# Fitting an antibody to the acetolactate synthase 2 small subunit

A protein surface that mixes exposed hydrophobic side chains with charged ones poses a chemical problem: a binder must cover the former without stripping water from the latter and leaving them unpaired. The acetolactate synthase 2 small subunit from Pasteurellaceae presented such a surface, formed largely of β-strands, to an antibody Fv.

Target sequence: MTQTEMTIVANHRPEVLERILRVVRHRGFSVTRMKMLLENEKVWLDLTVIGERDVCRLVNQVAKLFDVVDVTCESCE

Starting antibody: VH: QVQLVQSGAEVKKPGSSVKVSCKASGGNFEYHWMSWVRQAPGQGLEYLGEVLLFNGETNYNKKFKGRVTITADKSTSTAYMELSSLRSEDTAVYYCARGLARFTSPEVTMNYWGQGTMVTVSS VL: DVVMTQSPLSLPVTLGQPASISCRSSQSLLDDYGINQLNWFQQRPGQSPRRLIYKASNRASGVPDRFSGSGSGTDFTLKISRVEAEDVGVYYCMQGLHLPATFGQGTKLEIK

Predicted complex (target, then binder):
């Protein structure tokens, strides 16, 4: 399995972290490392995920979430 | 896709200032750091500093002792680097490079690079 | 400032043969999470640098799998399993963990 890192910036809403993690699980990935910071009125989230499916599809799905304003994944850019 | 387009070459006299622009397109840059790196002819790479486009927060290489000023205009997705009190040793190609969106204790990354801007300082 | 030292500085290689470049840092590049924050860049003649490797061993997008990175702490290696003509250029290691970010001197790879 390949480890992939992504950085997510989202609006601060009560449910935003849960929604992001649900997408990760639904796409068949597990989180192996997570760091979250609330700063500048945004949620700044670093995730390391592991899975066998195309991680760039996961990135695209996370980017579609209403409260997600930016997603960066080096292996997908 | 992601592009960083820099302003054109400049020829300057010693003691003057130069301001180089770096316009980003093809992605979201607001939450990313823009770094500035220079390369003197035939030499290696030297980091100058960086700016977060979102709020204008900066980090500077102390070597330049206040001669470098890095600013941002997030409405145009443009970063600027100004170097003052120019010397012949400042003759170099100046690059901008986009980093990651990151926490407040960030490491510097340079995922995408501009085409470079030649600055020549001569009498 | 963290000093980054590369060897060799000049690397003539026969097409199809392997190449190896060493980078040593004056301080550990392990971050608080145990991740080596070491980058490798390629600069082809007349071009801007391009990132090849991040976090010591991860290939950036679009980088061929003949490039690999390894190492930990202060000692790092970039390997090219089979050198191709397009690999000509200068290779730099870089650390961005300890401000200011610093680069190695560069290794010029040439086809002999």
């Amino acid at each position: 399995m390949t480890q992939t890192e992504m950085t997510i910036v989202a609006n601060h809403r009560p449910e935003v972290l849960e929604r992001i993690l649900r997408v990760v699980r639904h796409r068949g990935f597990s989180v192996t490392r997570m760091k979250m910071l609330l700063e500048n009125e945004k949620v700044w989230l670093d995730l390391t995920v592991i899975g066998e499916r195309d991680v760039c599809r996961l990135v695209n799905q996370v980017a579609k979430l209403f409260d997600v304003v930016d997603v960066t994944c080096e292996s997908c850019e | 896709q992601v592009q960083l387009v820099q302003s054109g070459a400049e020829v300057k006299k010693p003691g003057s200032s130069v301001k180089v622009s770096c316009k980003a397109s093809g992605g979201n840059f607001e939450y990313h750091w823009m770094s500035w790196v220079r390369q003197a002819p035939g030499q290696g790479l030297e980091y100058l500093g960086e700016v977060l486009l979102f709020n204008g927060e900066t980090n500077y290489n102390k070597k330049f002792k206040g001669r470098v000023t890095i600013t941002a205009d997030k409405s145009t997705s443009t970063a600027y680097m100004e170097l003052s009190s120019l010397r012949s040793e400042d003759t170099a190609v100046y690059y901008c490079a986009r980093g990651l969106a990151r926490f407040t204790s960030p490491e510097v990354t340079m995922n995408y690079w501009g085409q470079g801007t030649m600055v020549t300082v001569s009498s | 400032d963290v000093v980054m030292t590369q060897s060799p500085l000049s690397l003539p290689v026969t097409l199809g043969q392997p190449a190896s470049i060493s980078c040593r840092s004056s301080q550990s590049l392990l971050d608080d999470y145990g991740i080596n924050q070491l980058n490798w860049f390629q600069q082809r003649p007349g071009q801007s640098p391009r990132r090849l490797i991040y976090k010591a061993s991860n290939r950036a997008s679009g980088v061929p799998d003949r490039f690999s990175g390894s190492g930990s702490g202060t000692d790092f290696t970039l390997k090219i399993s089979r050198v191709e003509a397009e690999d000509v250029g200068v290779y730099y290691c870089m650390q961005g963990l300890h401000l200011p970010a610093t680069f190695g001197q560069g290794t010029k790879l040439e086809i002999k």

Residues are numbered sequentially along each chain, not by an antibody convention. All structures and all effects of sequence changes were inferred by computation rather than measured.

## Heavy-chain Y31G and light-chain I35P

With heavy-chain Y31G and light-chain I35P, the binder was predicted to hold the target less firmly, so the start remained the running best. Heavy-chain Tyr31 had rested against target Val9, Lys42, Trp44 and Val69, while light-chain Ile35 had only grazed target Glu5 and Arg33. The variant could not be placed reliably. Either the missing ring or proline's backbone constraint may have been responsible.

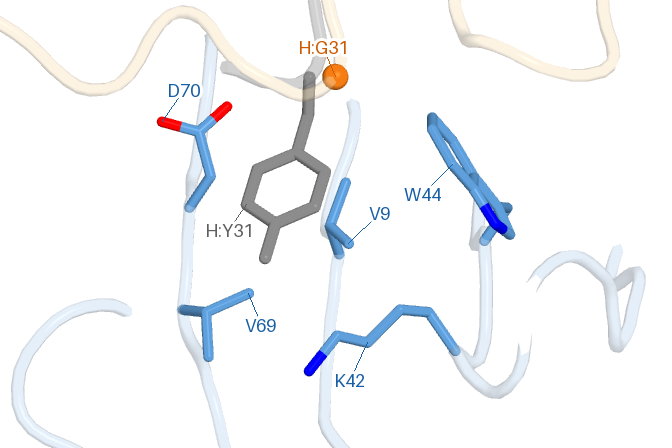
Heavy-chain Y31G overlaid on the earlier pose, with the old side chain gray, the new residue orange, and target Val9, Lys42, Trp44, Val69 and Asp70 blue. Throughout, dashed lines are the polar contacts of just the one model drawn; the text goes by what most predictions agree on, which may be fewer bonds.

## Heavy-chain T104S and V108A

Under heavy-chain T104S and V108A, predicted binding stayed put, and neither change was kept. In CDR-H3, Thr104 had merely brushed target Leu37, and Val108 had no persistent partner. Neither smaller replacement engaged the target, consistent with little being at stake.

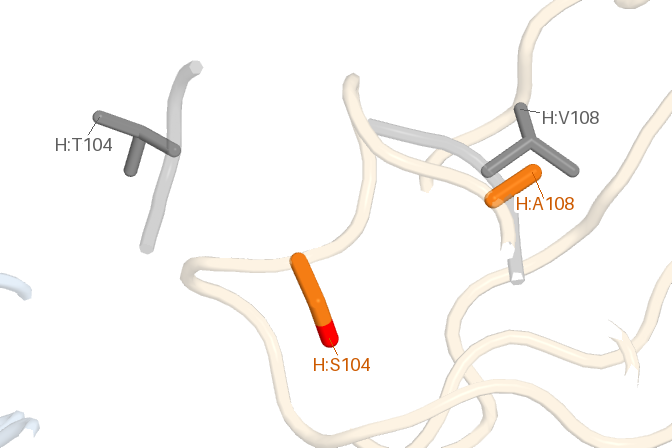
Heavy-chain T104S and V108A, with no target residue near enough to show.

## Light-chain I35Y

Calculations indicated that light-chain I35Y favored complex formation, and this design became the running best. Where isoleucine had scarcely reached the target, the CDR-L1 tyrosine hydrogen-bonded to target Gln3 and Glu5 and lay against Glu5. A longer side chain ending in a hydroxyl probably suited this polar patch better than a short hydrocarbon.

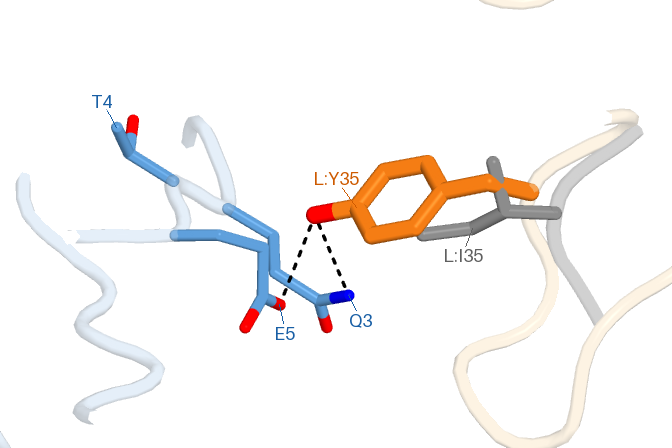
Light-chain I35Y beside target Gln3, Thr4 and Glu5.

## Heavy-chain R102N and F103V

The design with heavy-chain R102N and F103V had lower predicted affinity than the running best and was dropped. Asn102 formed a hydrogen bond to target Thr7, which arginine had only skimmed. However, Phe103 had covered target Leu37, Glu39 and Trp44, whereas valine reached only Trp44. The cost could have come from reduced coverage, the lost positive charge, or both.

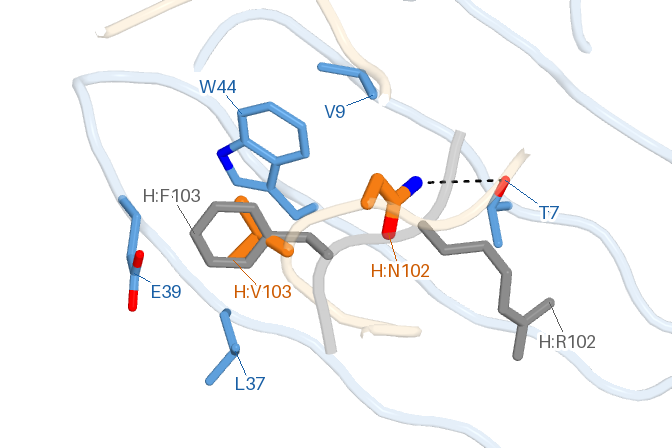
Heavy-chain R102N and F103V near target Thr7, Leu37, Glu39 and Trp44.

## Heavy-chain N111Y and light-chain Y35S

Heavy-chain N111Y with light-chain Y35S yielded a binder expected to grip less firmly, and both were discarded. Heavy-chain position 111 traded a hydrogen bond to target Glu77 for one to Glu74 and lay against both. Light-chain Ser35 lost the bonds to target Gln3 and Glu5, suggesting that a hydroxyl there needed tyrosine's reach.

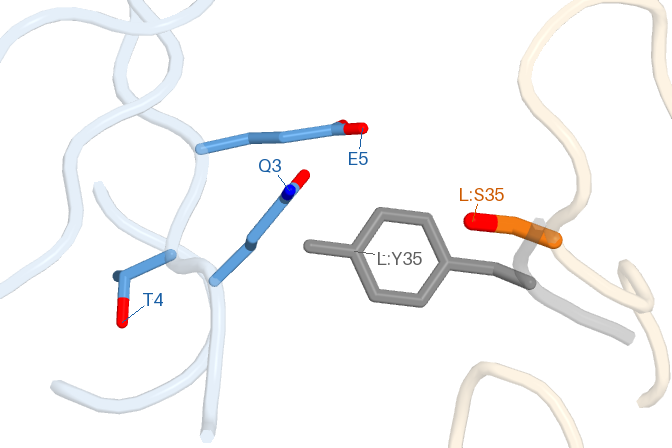
Light-chain Y35S beside target Gln3, Thr4 and Glu5.

## Heavy-chain F54N

Heavy-chain F54N, modelled against the target, gave a large loss in affinity and was rejected. This CDR-H2 phenylalanine had nestled against target Glu39, Asn40, Lys42 and Trp44, but asparagine offered only a hydrogen bond to Asn40. A small amide apparently could not replace a ring that covered both the tryptophan and its polar neighbours.

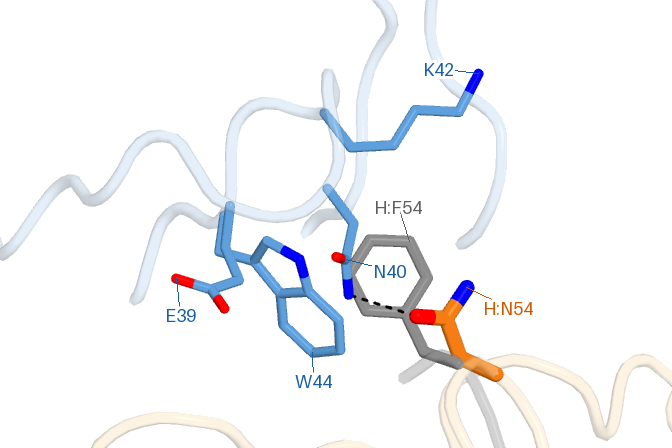
Heavy-chain F54N among target Glu39, Asn40, Lys42 and Trp44.

## Heavy-chain L100G and light-chain Y35I

With heavy-chain L100G and light-chain Y35I, the modelled binder held the target less firmly, leaving the running best in place. Glycine gave up leucine's contact with target Thr72 and Glu74, and isoleucine surrendered tyrosine's hydrogen bonds. Because the light-chain change undid an earlier gain, the cost of glycine itself remained uncertain.

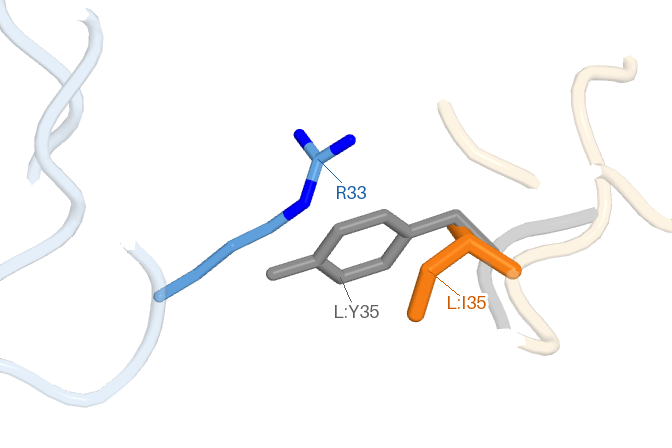
Light-chain Y35I near target Arg33.

## Light-chain Y35L and S61P

Under light-chain Y35L and S61P, predicted binding went down, and neither was retained. Pro61 settled against target Ser75, Cys76 and Glu77, but Leu35, unable to hydrogen-bond through its side chain, hardly met target Glu5. Heavy-chain Phe54 also lost contact with target Glu39, Lys42 and Trp44, so the penalty may have extended across the interface.

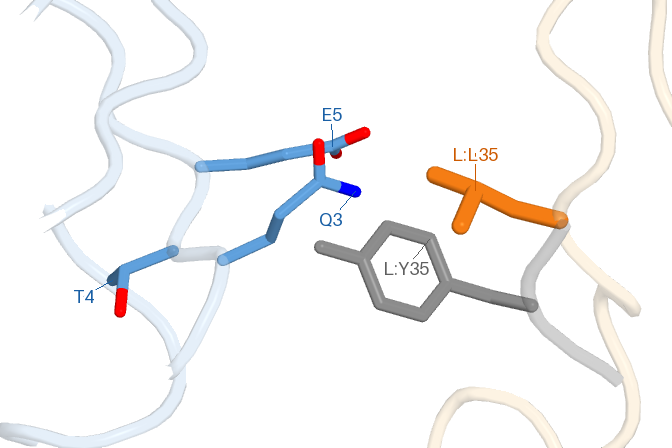
Light-chain Y35L beside target Gln3, Thr4 and Glu5.

## Heavy-chain F103L and light-chain Y33K

Calculations indicated that heavy-chain F103L with light-chain Y33K strongly favored complex formation, making this design the running best. Heavy-chain Leu103 covered target Leu37, Glu39 and Trp44, as phenylalanine had. Light-chain Lys33 kept tyrosine's contacts with target Glu5 and Arg33, adding a salt bridge to Glu5 and a backbone hydrogen bond to Gln3. Charge pairing was a plausible contributor, although the two changes could not be separated.

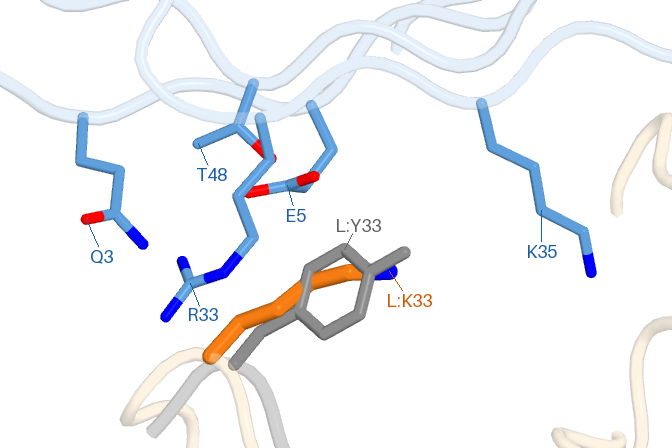
Light-chain Y33K near target Gln3, Glu5, Arg33 and Lys35.

## Heavy-chain N55K and light-chain Y35H

The design with heavy-chain N55K and light-chain Y35H had much lower predicted affinity and was set aside. Heavy-chain Lys55 replaced a hydrogen bond to target Glu39 with a salt bridge. Light-chain His35 still bonded to target Glu5, but both it and light-chain Lys33 lost their links to Gln3. An added charge pair thus did not guarantee improvement.

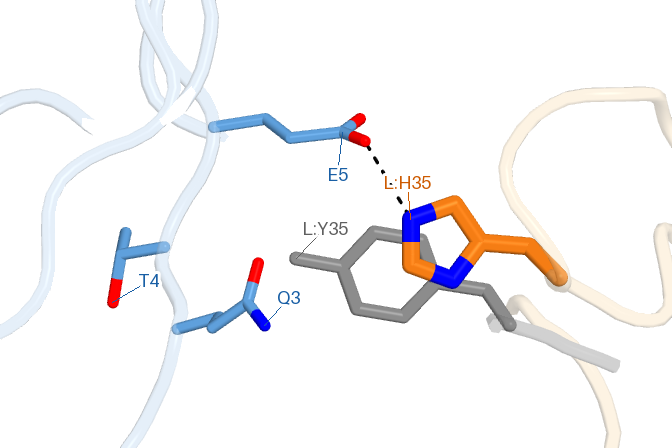
Light-chain Y35H beside target Gln3, Thr4 and Glu5.

## Heavy-chain A101P and light-chain K33Y

Heavy-chain A101P with light-chain K33Y yielded a binder predicted to grip far less firmly, and neither was carried forward. Proline, which lacks an amide hydrogen, touched more of the target but lost alanine's backbone hydrogen bond to target Thr7. Light-chain Tyr33 bonded to target Lys35 but forfeited the salt bridge to Glu5. Either loss could have mattered.

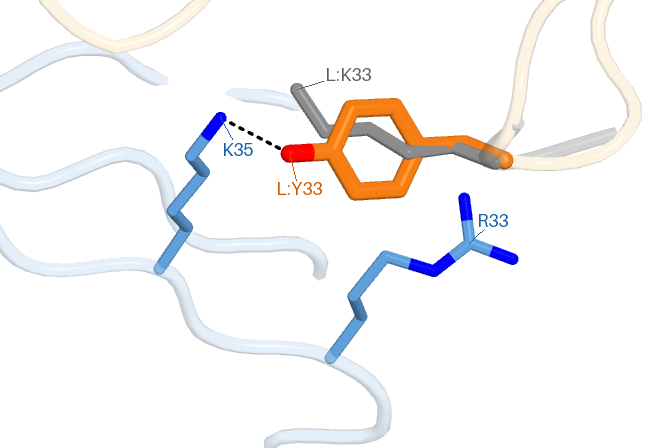
Light-chain K33Y near target Arg33 and Lys35.

## Heavy-chain L100M and L103F

Heavy-chain L100M and L103F together gave a computed loss in affinity and were dropped. Met100 extended leucine's contact with target Glu74 to Thr72 and Cys73, while Phe103 met the same partners as Leu103. The contacts did not explain the decline.

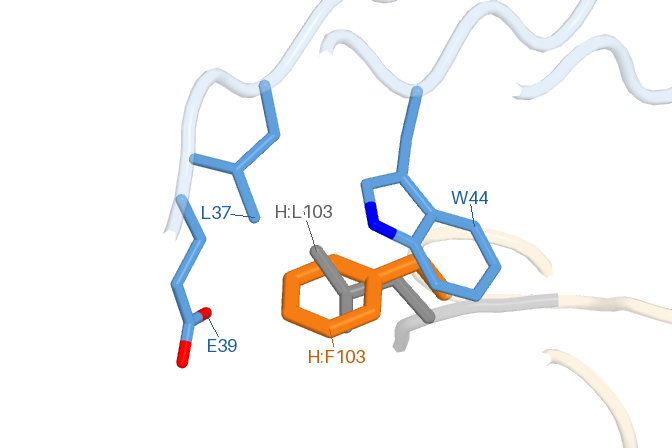
Heavy-chain L103F against target Leu37, Glu39 and Trp44.

## Heavy-chain A101S and light-chain Y35H

With heavy-chain A101S and light-chain Y35H, the binder was expected to hold less firmly, so the running best stood. Heavy-chain Ser101 preserved the backbone bond to target Thr7 and the contact with Thr72. Light-chain His35 again missed target Gln3, perhaps because histidine is shorter than tyrosine.

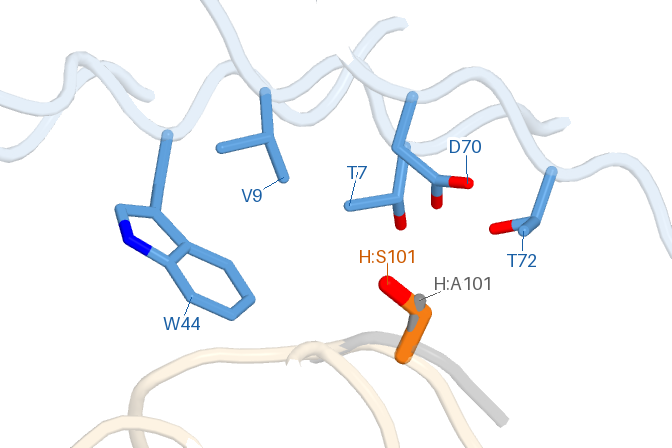
Heavy-chain A101S near target Thr7, Trp44 and Thr72.

## Heavy-chain A101V and R102F

Under heavy-chain A101V and R102F, predicted binding fell, and both were discarded. Val101 kept the backbone bond to target Thr7 but leaned on Trp44 instead of Thr72. Phe102, like arginine before it, made only glancing contacts, now with target Glu5, Asp46 and Glu74. These acids probably suited a neutral ring poorly.

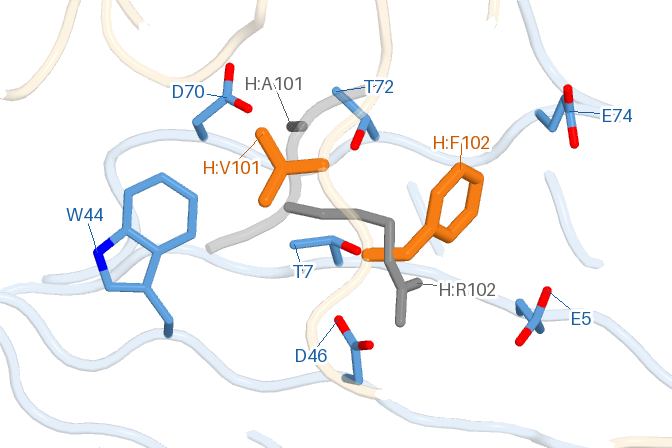
Heavy-chain A101V and R102F near target Glu5, Thr7, Trp44, Asp46, Thr72 and Glu74.

## Heavy-chain R102Y

Calculations indicated that heavy-chain R102Y strongly disfavored complex formation, so arginine stayed. Arginine had only brushed target Thr7 and Trp44, and tyrosine brushed Thr7, leaving the large effect unexplained by direct contact. Lost attraction to nearby target acids was one possible cause, consistent with the asparagine and phenylalanine designs.

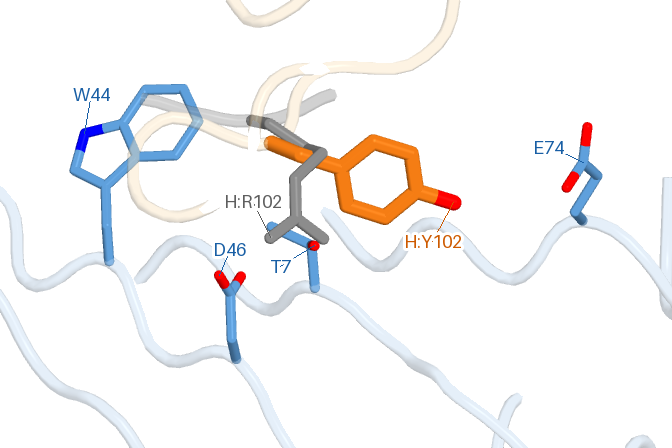
Heavy-chain R102Y near target Thr7, Trp44, Asp46 and Glu74.

## Heavy-chain E57N and T109R

The design with heavy-chain E57N and T109R had higher predicted affinity and became the running best. Thr109 had scarcely reached target Glu74, whereas arginine lay against it and formed a salt bridge. Position 57 made no lasting contact in either form, although removing its negative charge may have eased repulsion. The pair prevailed despite losing the light-chain hydrogen bonds to target Gln3.

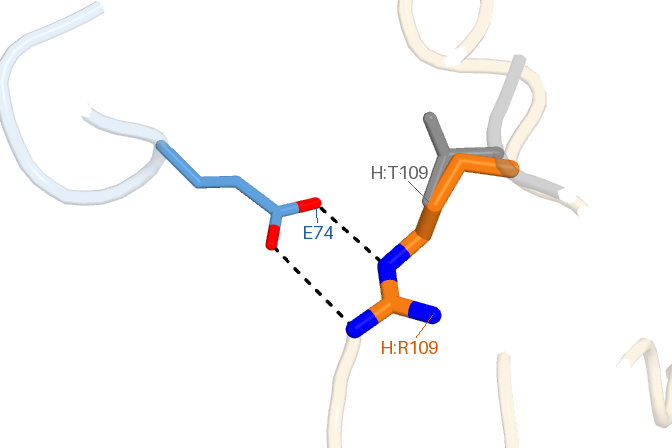
Heavy-chain T109R beside target Glu74.

## Heavy-chain A101P and M110L

Heavy-chain A101P with M110L yielded a binder predicted to grip less firmly, and it was not kept. Proline still rested on target Thr7 and Thr72, but the hydrogen bonds to Thr7 from both the position 101 backbone and heavy-chain Arg102 disappeared. Neither residue at position 110 engaged the target, though an indirect effect remained possible.

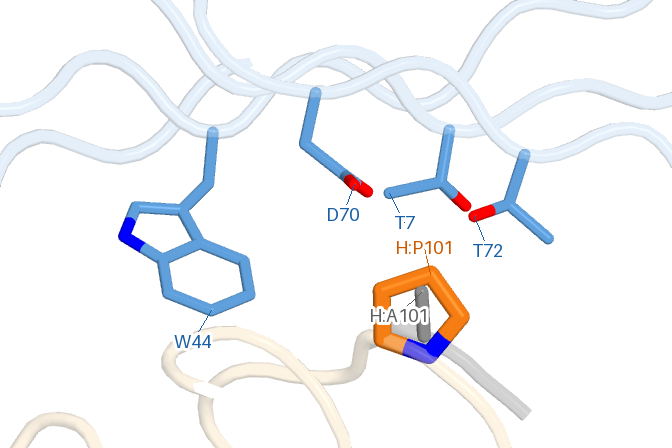
Heavy-chain A101P near target Thr7, Trp44, Asp70 and Thr72.

## Heavy-chain A101P and R109T

Heavy-chain A101P and R109T, modelled against the target, gave a loss in affinity and were rejected. The same hydrogen bonds to target Thr7 vanished, and threonine gave up the salt bridge to Glu74. New packing by heavy-chain Leu52 and Leu100 apparently did not compensate.

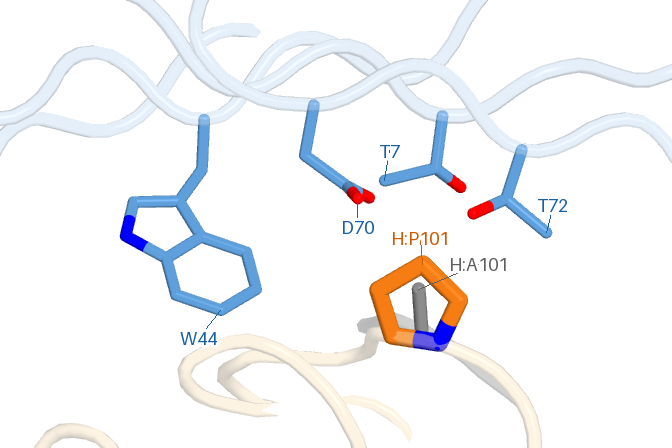
Heavy-chain A101P beside target Thr7, Trp44, Asp70 and Thr72.

## What this target wants from a binder

The best design overall combined heavy-chain E57N, F103L and T109R with light-chain Y33K and I35Y. Its interface was confidently modelled, and its predicted binding far exceeded that of the start.

Final antibody: VH: QVQLVQSGAEVKKPGSSVKVSCKASGGNFEYHWMSWVRQAPGQGLEYLGEVLLFNGNTNYNKKFKGRVTITADKSTSTAYMELSSLRSEDTAVYYCARGLARLTSPEVRMNYWGQGTMVTVSS VL: DVVMTQSPLSLPVTLGQPASISCRSSQSLLDDKGYNQLNWFQQRPGQSPRRLIYKASNRASGVPDRFSGSGSGTDFTLKISRVEAEDVGVYYCMQGLHLPATFGQGTKLEIK

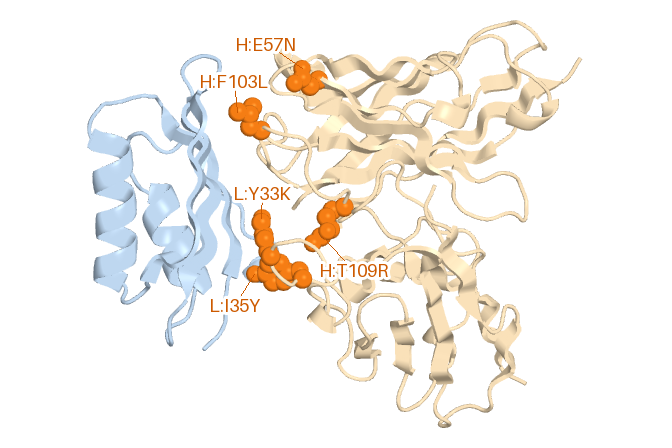
The final complex, with the target pale blue, the binder pale orange, and side chains differing from the start as orange spheres.

The predictions favored hydrophobic cover around target Trp44, supplied by aromatic rings at heavy-chain 31 and 54 and leucine at heavy-chain 103. Of these, only Phe54 was tested alone. They also favored positive side chains facing particular target acids: light-chain Lys33 and Lys55 at Glu5, heavy-chain Arg102 at Asp46, and heavy-chain Arg109 with light-chain Arg51 at Glu74. Tyrosine was preferred at light-chain 35, against target Glu5, while heavy-chain Ala101 offered a backbone hydrogen bond to target Thr7.

The models argued most clearly against a small polar residue at heavy-chain 54 and a neutral ring at heavy-chain 102. Paired changes also cautioned against proline at heavy-chain 101, glycine at heavy-chain 31, and shorter substitutes for light-chain Tyr35.